# Shaping a nanobody against a Hymenobacter aminopeptidase

The target is an M1 family aminopeptidase from Hymenobacter, possibly a single domain of it: MTHKWWSSGSFNDYNDWLNEAFAVYSSLLYIRSAGDTATYNRVLAKHTAAAAGAPALIGFQKEKYDYPTYRRVVYSKGTVVLAALHQRLGNEKFLTLLAATAAQKTATTEAFLALVEQTTGAENRAWLLALLKH

The starting nanobody, numbered sequentially along its chain: QVQLQESGGGLVQAGGSLRLSCAVSGSSFSSLDLGWYRQAPGKQREFVASIINDRKTFYRDSVKGRFTISRDNAKNTVYLQMNSLKPEDTAVYYCNADKDKNIYFLDSEEYWGQGTQVTVSS

A model of the two together, with the target as the first chain:
Amino acid sequence: MTHKWWSSGSFNDYNDWLNEAFAVYSSLLYIRSAGDTATYNRVLAKHTAAAAGAPALIGFQKEKYDYPTYRRVVYSKGTVVLAALHQRLGNEKFLTLLAATAAQKTATTEAFLALVEQTTGAENRAWLLALLKH
Amino acid sequence: QVQLQESGGGLVQAGGSLRLSCAVSGSSFSSLDLGWYRQAPGKQREFVASIINDRKTFYRDSVKGRFTISRDNAKNTVYLQMNSLKPEDTAVYYCNADKDKNIYFLDSEEYWGQGTQVTVSS
Repeated sequence: MTHKWWSSGSFNDYNDWLNEAFAVYSSLLYIRSAGDTATYNRVLAKHTAAAAGAPALIGFQKEKYDYPTYRRVVYSKGTVVLAALHQRLGNEKFLTLLAATAAQKTATTEAFLALVEQTTGAENRAWLLALLKH
Repeated sequence: QVQLQESGGGLVQAGGSLRLSCAVSGSSFSSLDLGWYRQAPGKQREFVASIINDRKTFYRDSVKGRFTISRDNAKNTVYLQMNSLKPEDTAVYYCNADKDKNIYFLDSEEYWGQGTQVTVSS
């Protein structure tokens, strides 16, 4: 379901988080909106644990790692970043950002950062950039 | 449940080629993420290549351009074509499968074969 909306990023580098992490987090939001907060919390906690100690998302070199490590970065760390951004922006701004991201077929992390700046300000872009480099 | 059997290892001279095969049984082959790892004596097991779905491929930097992972869904088999082999490629090669029940929820199971020896002489 969510993979139909999140397919604009490259499949061959770390920009794939724009496909995979967005699909994961959108699925979690759908599940919570359907009343299953327990599954939302459990799955987000699993991604948080998987992301701990994983390489930074920006600059991640797919060819240097195995697929489980790629998943920790591109799926899990990306999901944790989106959850943190959601908490920072609040529900209305974050969902507007998601809709704009899909509508513009945002394909690169730089384009996503530019959209965050355009819609929510330079302070939020700088905060997000630091998180993606961590 | 999922069972993996490697074959095709052996002794080869530097510059030569080998094709490893891994026969997969006990589950739906098309739902598996498949890969190859290797372990040289006294070293940790290291990633070599993986194929996710039909399309996403991953390679260790040192084998990129020399090794090719592929899958044959009709034969339930994953392959590693190894060209331009070097003595540094000498290792036991292990087939790996990840049965991803739901990747978005991190509900997956990992399976390993017994390994096949590859020895590259100078």

All structures and binding changes described here are computational predictions, not experimental observations.

## CDR3 and the target's helices

Trial 1 makes D100I/L106V in CDR3 and is predicted to bind better than the start, which has no reliable pose. Val106 rests against target Lys46 and His47, while Ile100 grazes target Arg71. Both branched side chains plausibly suit the nonpolar parts of these residues, though their contributions cannot be separated. This design becomes the parent.

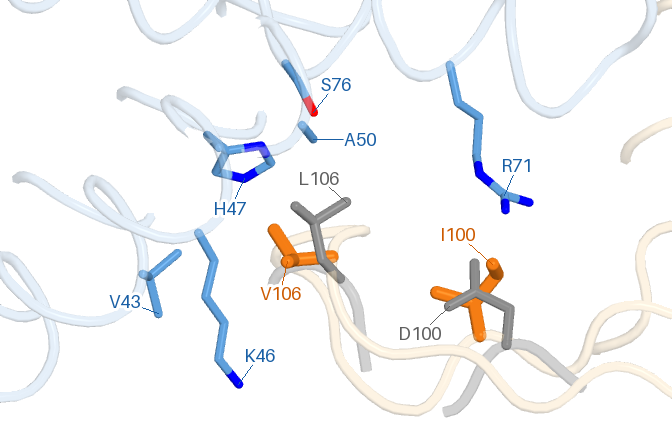
L106V and D100I, with old side chains gray, new ones orange, and target residues including Lys46, His47 and Arg71 blue. Throughout, dashed lines are the polar contacts of just the one model drawn; some don't hold up in repeat predictions, and the text doesn't count them.

Trial 2, R55G/K56M/Y104F/V106L, scores level with the parent. In CDR2, Met56 gives up lysine's salt bridges to target Asp16 and Glu20, and Gly55 loses target Phe11. In CDR3, Phe104 and Leu106 stay against the helices, and Ile103 picks up target Arg71 and Tyr75. Gains may offset losses, and the parent stays.

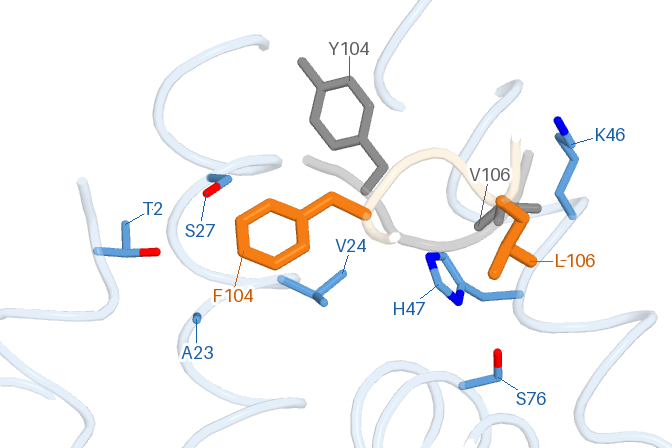
Y104F and V106L beside target Val24, Ser27, Lys46 and His47.

## Around target Tyr67 and Arg71

In trial 3, D33E/I52L/I103H/S108Y underperforms in silico and is dropped. In the parent, Asp33 of CDR1 and Ile52 of CDR2 both lie against target Tyr67, with Asp33 also hydrogen bonding to it; the two CDR3 positions make only glancing contact. The variant cannot be placed reliably, perhaps because reshaping two neighbours of that tyrosine spoils the fit.

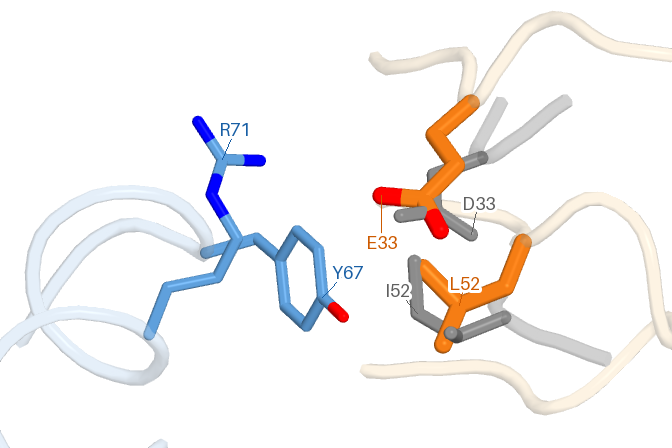
D33E and I52L with target Tyr67 and Arg71.

Y59I/D98E/Y104W, trial 4, scores above the parent and replaces it. Trp104 lies across target Val24, Leu28, Thr39 and Val43, hydrogen bonds to Ser27 and keeps the backbone bond to His47. An indole, broad and greasy with one donor, seems well matched to this patch. Glu98 preserves the salt bridge to target Arg71, Ile59 remains peripheral, and binder Asp107 gains a bridge to target Arg42.

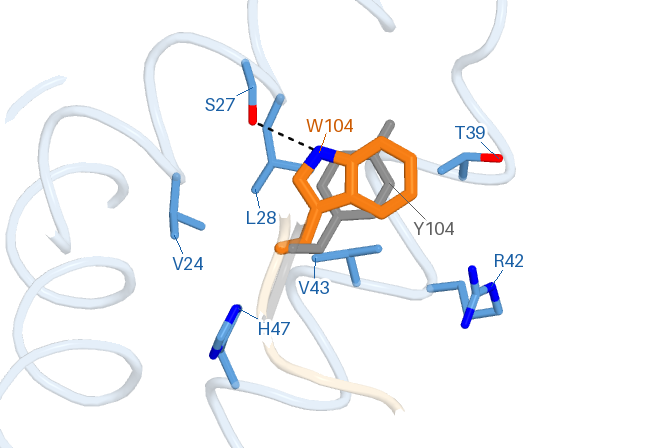
Y104W among target Val24, Ser27, Leu28, Thr39 and Val43.

Trial 5 introduces I59V/E98Q/D107S, which is predicted to bind far worse and is discarded. Neutral side chains replace two CDR3 acids: Glu98, paired with target Arg71, and Asp107, paired with target Arg42 and Lys46. No dependable pose remains. Lost charge pairing is a likelier cause than trimming Ile59, which only brushes target Glu63.

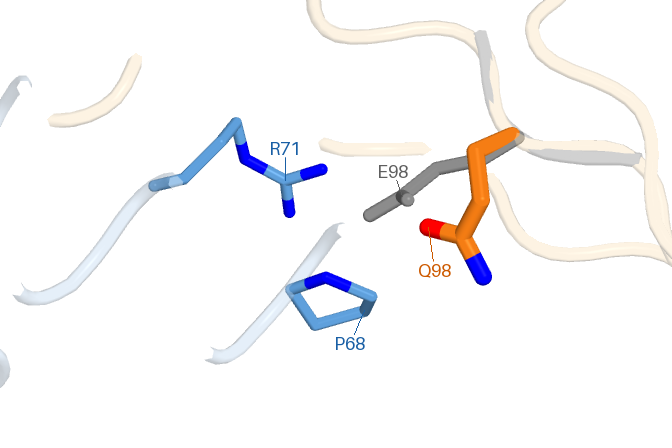
E98Q laid onto the parent's pose, near target Pro68 and Arg71.

## The charged contacts of CDR2 and CDR3

Trial 6, L32D/K56R, scores far below the parent and is set aside. Arg56 keeps lysine's bridges to target Asp16 and Glu20, and CDR1 position 32 has no stable contact either way. Yet the pose shifts, and Trp104 loses target Ser27, Leu28 and Thr39. Contacts at the changed positions do not explain that movement.

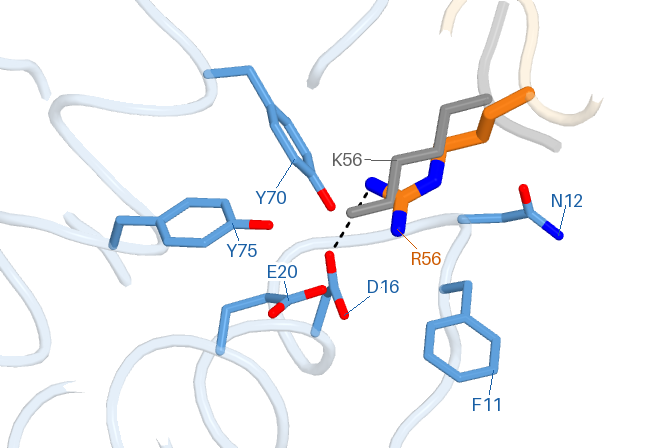
K56R with target Phe11, Asp16 and Glu20.

With E98A/W104Q/D107E, trial 7 underperforms badly in silico and is not kept. Alanine cannot pair with target Arg71, and glutamine offers little of tryptophan's nonpolar surface, while Glu107 retains its charge at a longer reach. Any of these CDR3 changes could contribute to the lack of a convincing pose.

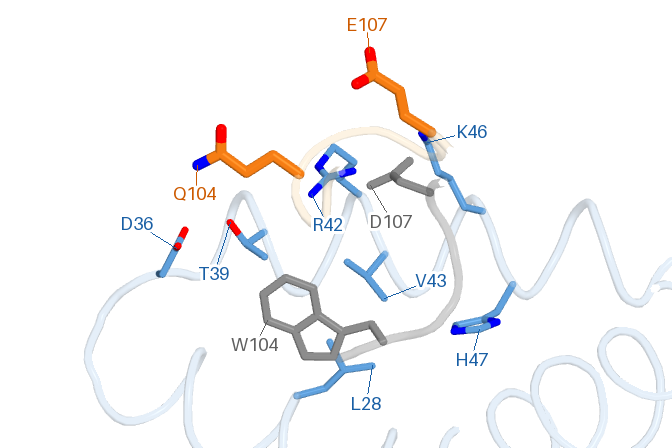
W104Q and D107E laid onto the parent's pose, near target Leu28, Arg42, Val43 and Lys46.

Trial 8 makes R55D/D107G and is predicted to bind worse, so the parent stands. Neither new residue holds on to the target. Arg55 only skims target Phe11 in the parent, whereas Asp107 bridges to target Arg42 and Lys46, which makes removal of that acid the more plausible cost.

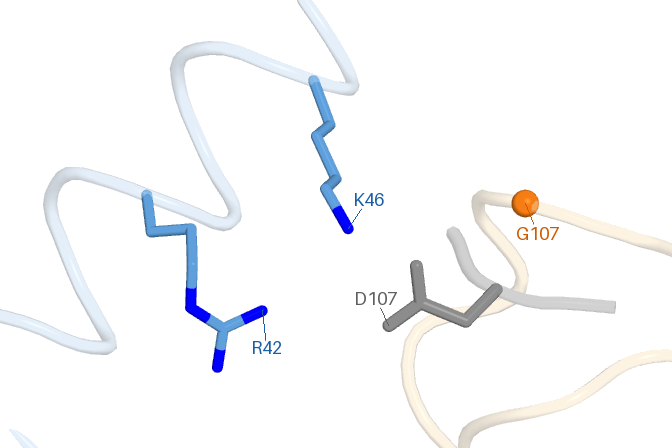
D107G beside target Arg42 and Lys46.

## The three loops and their packing

T57F/W104Y/V106L, trial 9, scores about the same as the parent, which is retained. Phe57 in CDR2 keeps a backbone hydrogen bond to target Lys62. Tyr104 loses target Leu28, Thr39 and Val43, but neighbouring Phe105 moves onto target Ile31 and Thr39, and Leu106 adds a backbone bond to target Lys46. This repacking may compensate for the smaller ring.

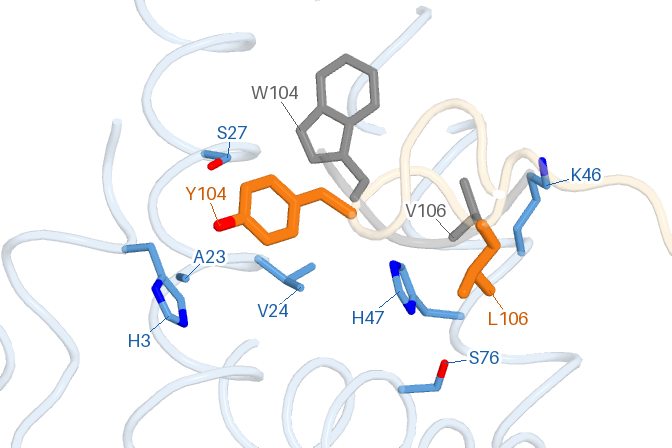
W104Y and V106L with target Ala23, Val24, Lys46 and His47.

Trial 10, S50R/E98S, is predicted to bind much worse and goes no further. Ser98 cannot form the salt bridge to target Arg71, and a bulky cation replaces CDR2's Ser50 at the edge of target Tyr67. The binder has no credible placement; lost charge pairing, crowding or both may be responsible.

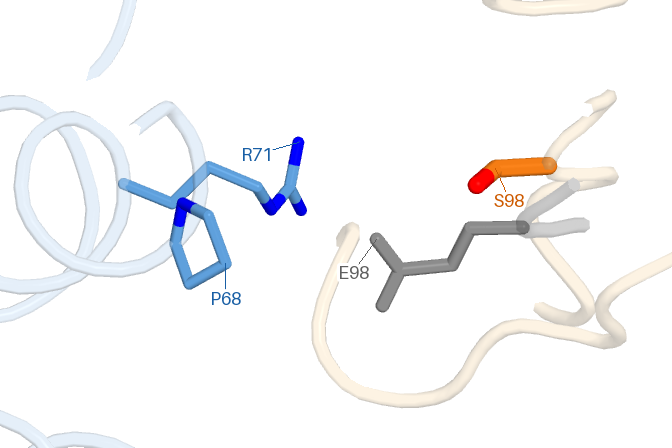
E98S near target Pro68 and Arg71.

In trial 11, S28I/D33N/L34V/I103P outperforms the parent in silico and is carried forward. Of the new residues only Asn33 steadily meets the target, lying against its Tyr67 as aspartate did. Binder Ile100 and Phe105 gain contacts with target Arg71, although Asp107 loses target Arg42. The benefit may be indirect, perhaps through proline restricting CDR3 or the other changes adjusting CDR1.

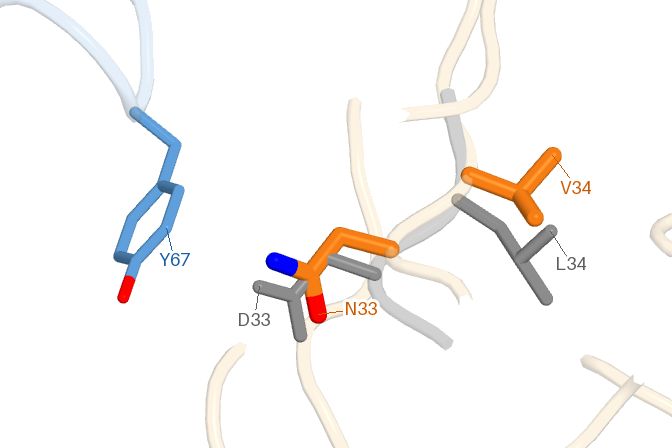
D33N and L34V beside target Tyr67.

Trial 12 restores two tyrosines with I59Y/W104Y and scores below the parent, so neither is kept. Position 59 remains marginal, but Tyr104 gives up target Leu28, Ile31, Thr39 and Val43, along with the hydrogen bond to Ser27. Binder Asp107 also loses target Lys46. Tryptophan appears to cover this patch better, though trial 9 suggests that context can make up the difference.

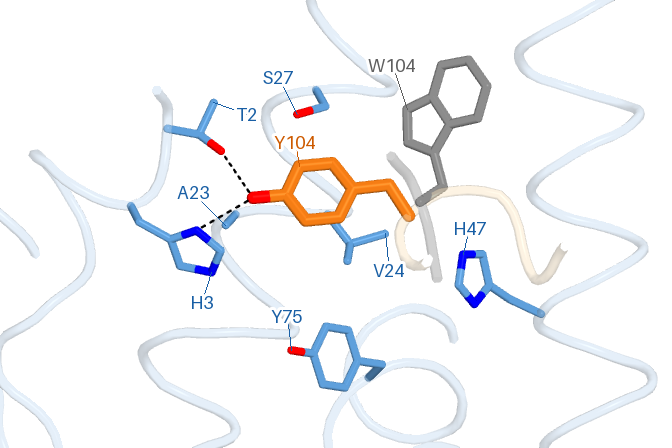
W104Y with target His3, Val24, Ser27 and His47.

## CDR2 and the rim of the interface

Trial 13, S50N/F58K/I59T, falls far below the parent in silico and is rejected. Ser50 and Ile59 hardly reach the target, but Phe58 nestles among its Lys62, Tyr67 and Tyr70. Lysine would remove that aromatic packing and put like charges close together, a plausible reason why no trustworthy pose emerges.

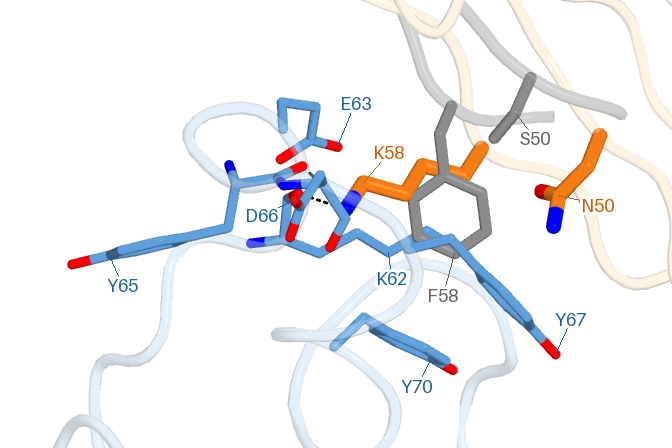
F58K and S50N near target Lys62, Tyr67 and Tyr70.

K56R/E110Q, trial 14, is predicted to bind better and becomes the parent. Arg56 maintains the bridges to target Asp16 and Glu20, Gln110 in CDR3 just reaches target Pro68, and Thr57 loses its backbone bond to target Lys62. Guanidinium pairs well with carboxylates, but these contacts do not clearly explain the gain, and K56R was also part of trial 6.

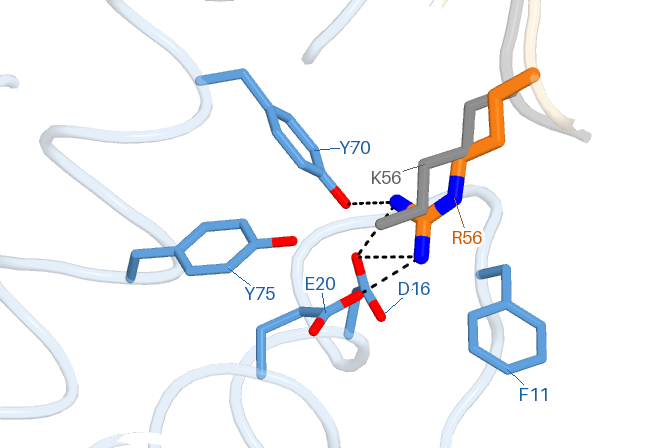
K56R among target Phe11, Asp16, Glu20 and Tyr75.

Trial 15 makes L32D/R55G, scores above the parent and is kept. Neither position has a lasting target contact before or after, so any effect is probably through loop shape or overall charge. Thr57 regains target Lys62, and Phe105 trades its backbone bond to target Arg71 for packing. Both changes from trial 6 are now present, suggesting that their effect depends on the surrounding sequence.

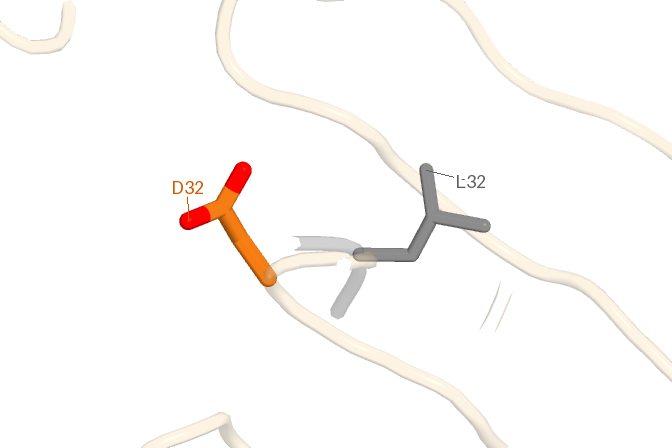
L32D, with no target residue near enough to be drawn.

## The interface as a whole

The best design comes from trial 15 and is predicted to bind far better than the start, with a confidently modelled interface: QVQLQESGGGLVQAGGSLRLSCAVSGSIFSSDNVGWYRQAPGKQREFVASIINDGRTFIRDSVKGRFTISRDNAKNTVYLQMNSLKPEDTAVYYCNAEKIKNPWFVDSEQYWGQGTQVTVSS

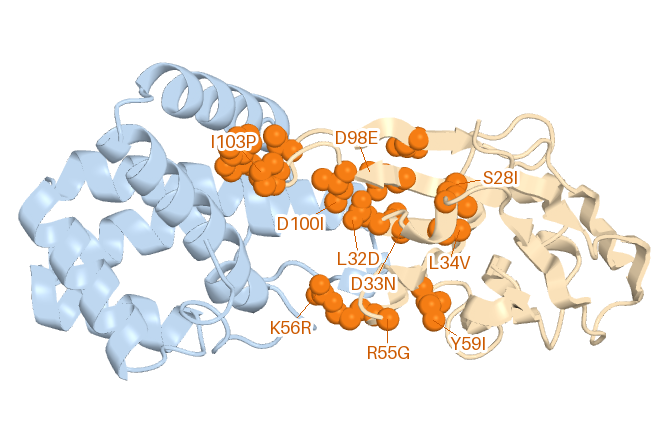
The final complex, with the target pale blue, the binder pale orange and side chains that differ from the start as orange spheres.

The predictions favor a CDR3 that combines nonpolar packing with well-placed acids. Position 104 suits a large aromatic, preferably tryptophan, spanning target Val24, Leu28, Ile31, Thr39 and Val43 while bonding to Ser27. Hydrophobic side chains at binder positions 100, 105 and 106 cover target Arg71, Tyr75, Lys46 and His47. Acids at 98 and 107 pair with target Arg71 and Lys46, respectively.

In CDR2, they favor a cation at 56 facing target Asp16, and phenylalanine at 58, which joins binder Ile52 and Asn33 around target Tyr67. Framework residues Tyr37, Phe47, Arg60 and Asp61, never varied here, add packing and hydrogen bonds along target Glu63 to Asp66.

The changes to avoid are neutralizing 98 or 107 and replacing the rings at 58 or 104 with flexible polar side chains. Every variant that does so underperforms in silico, although each carries other changes too, so these preferences remain inferences.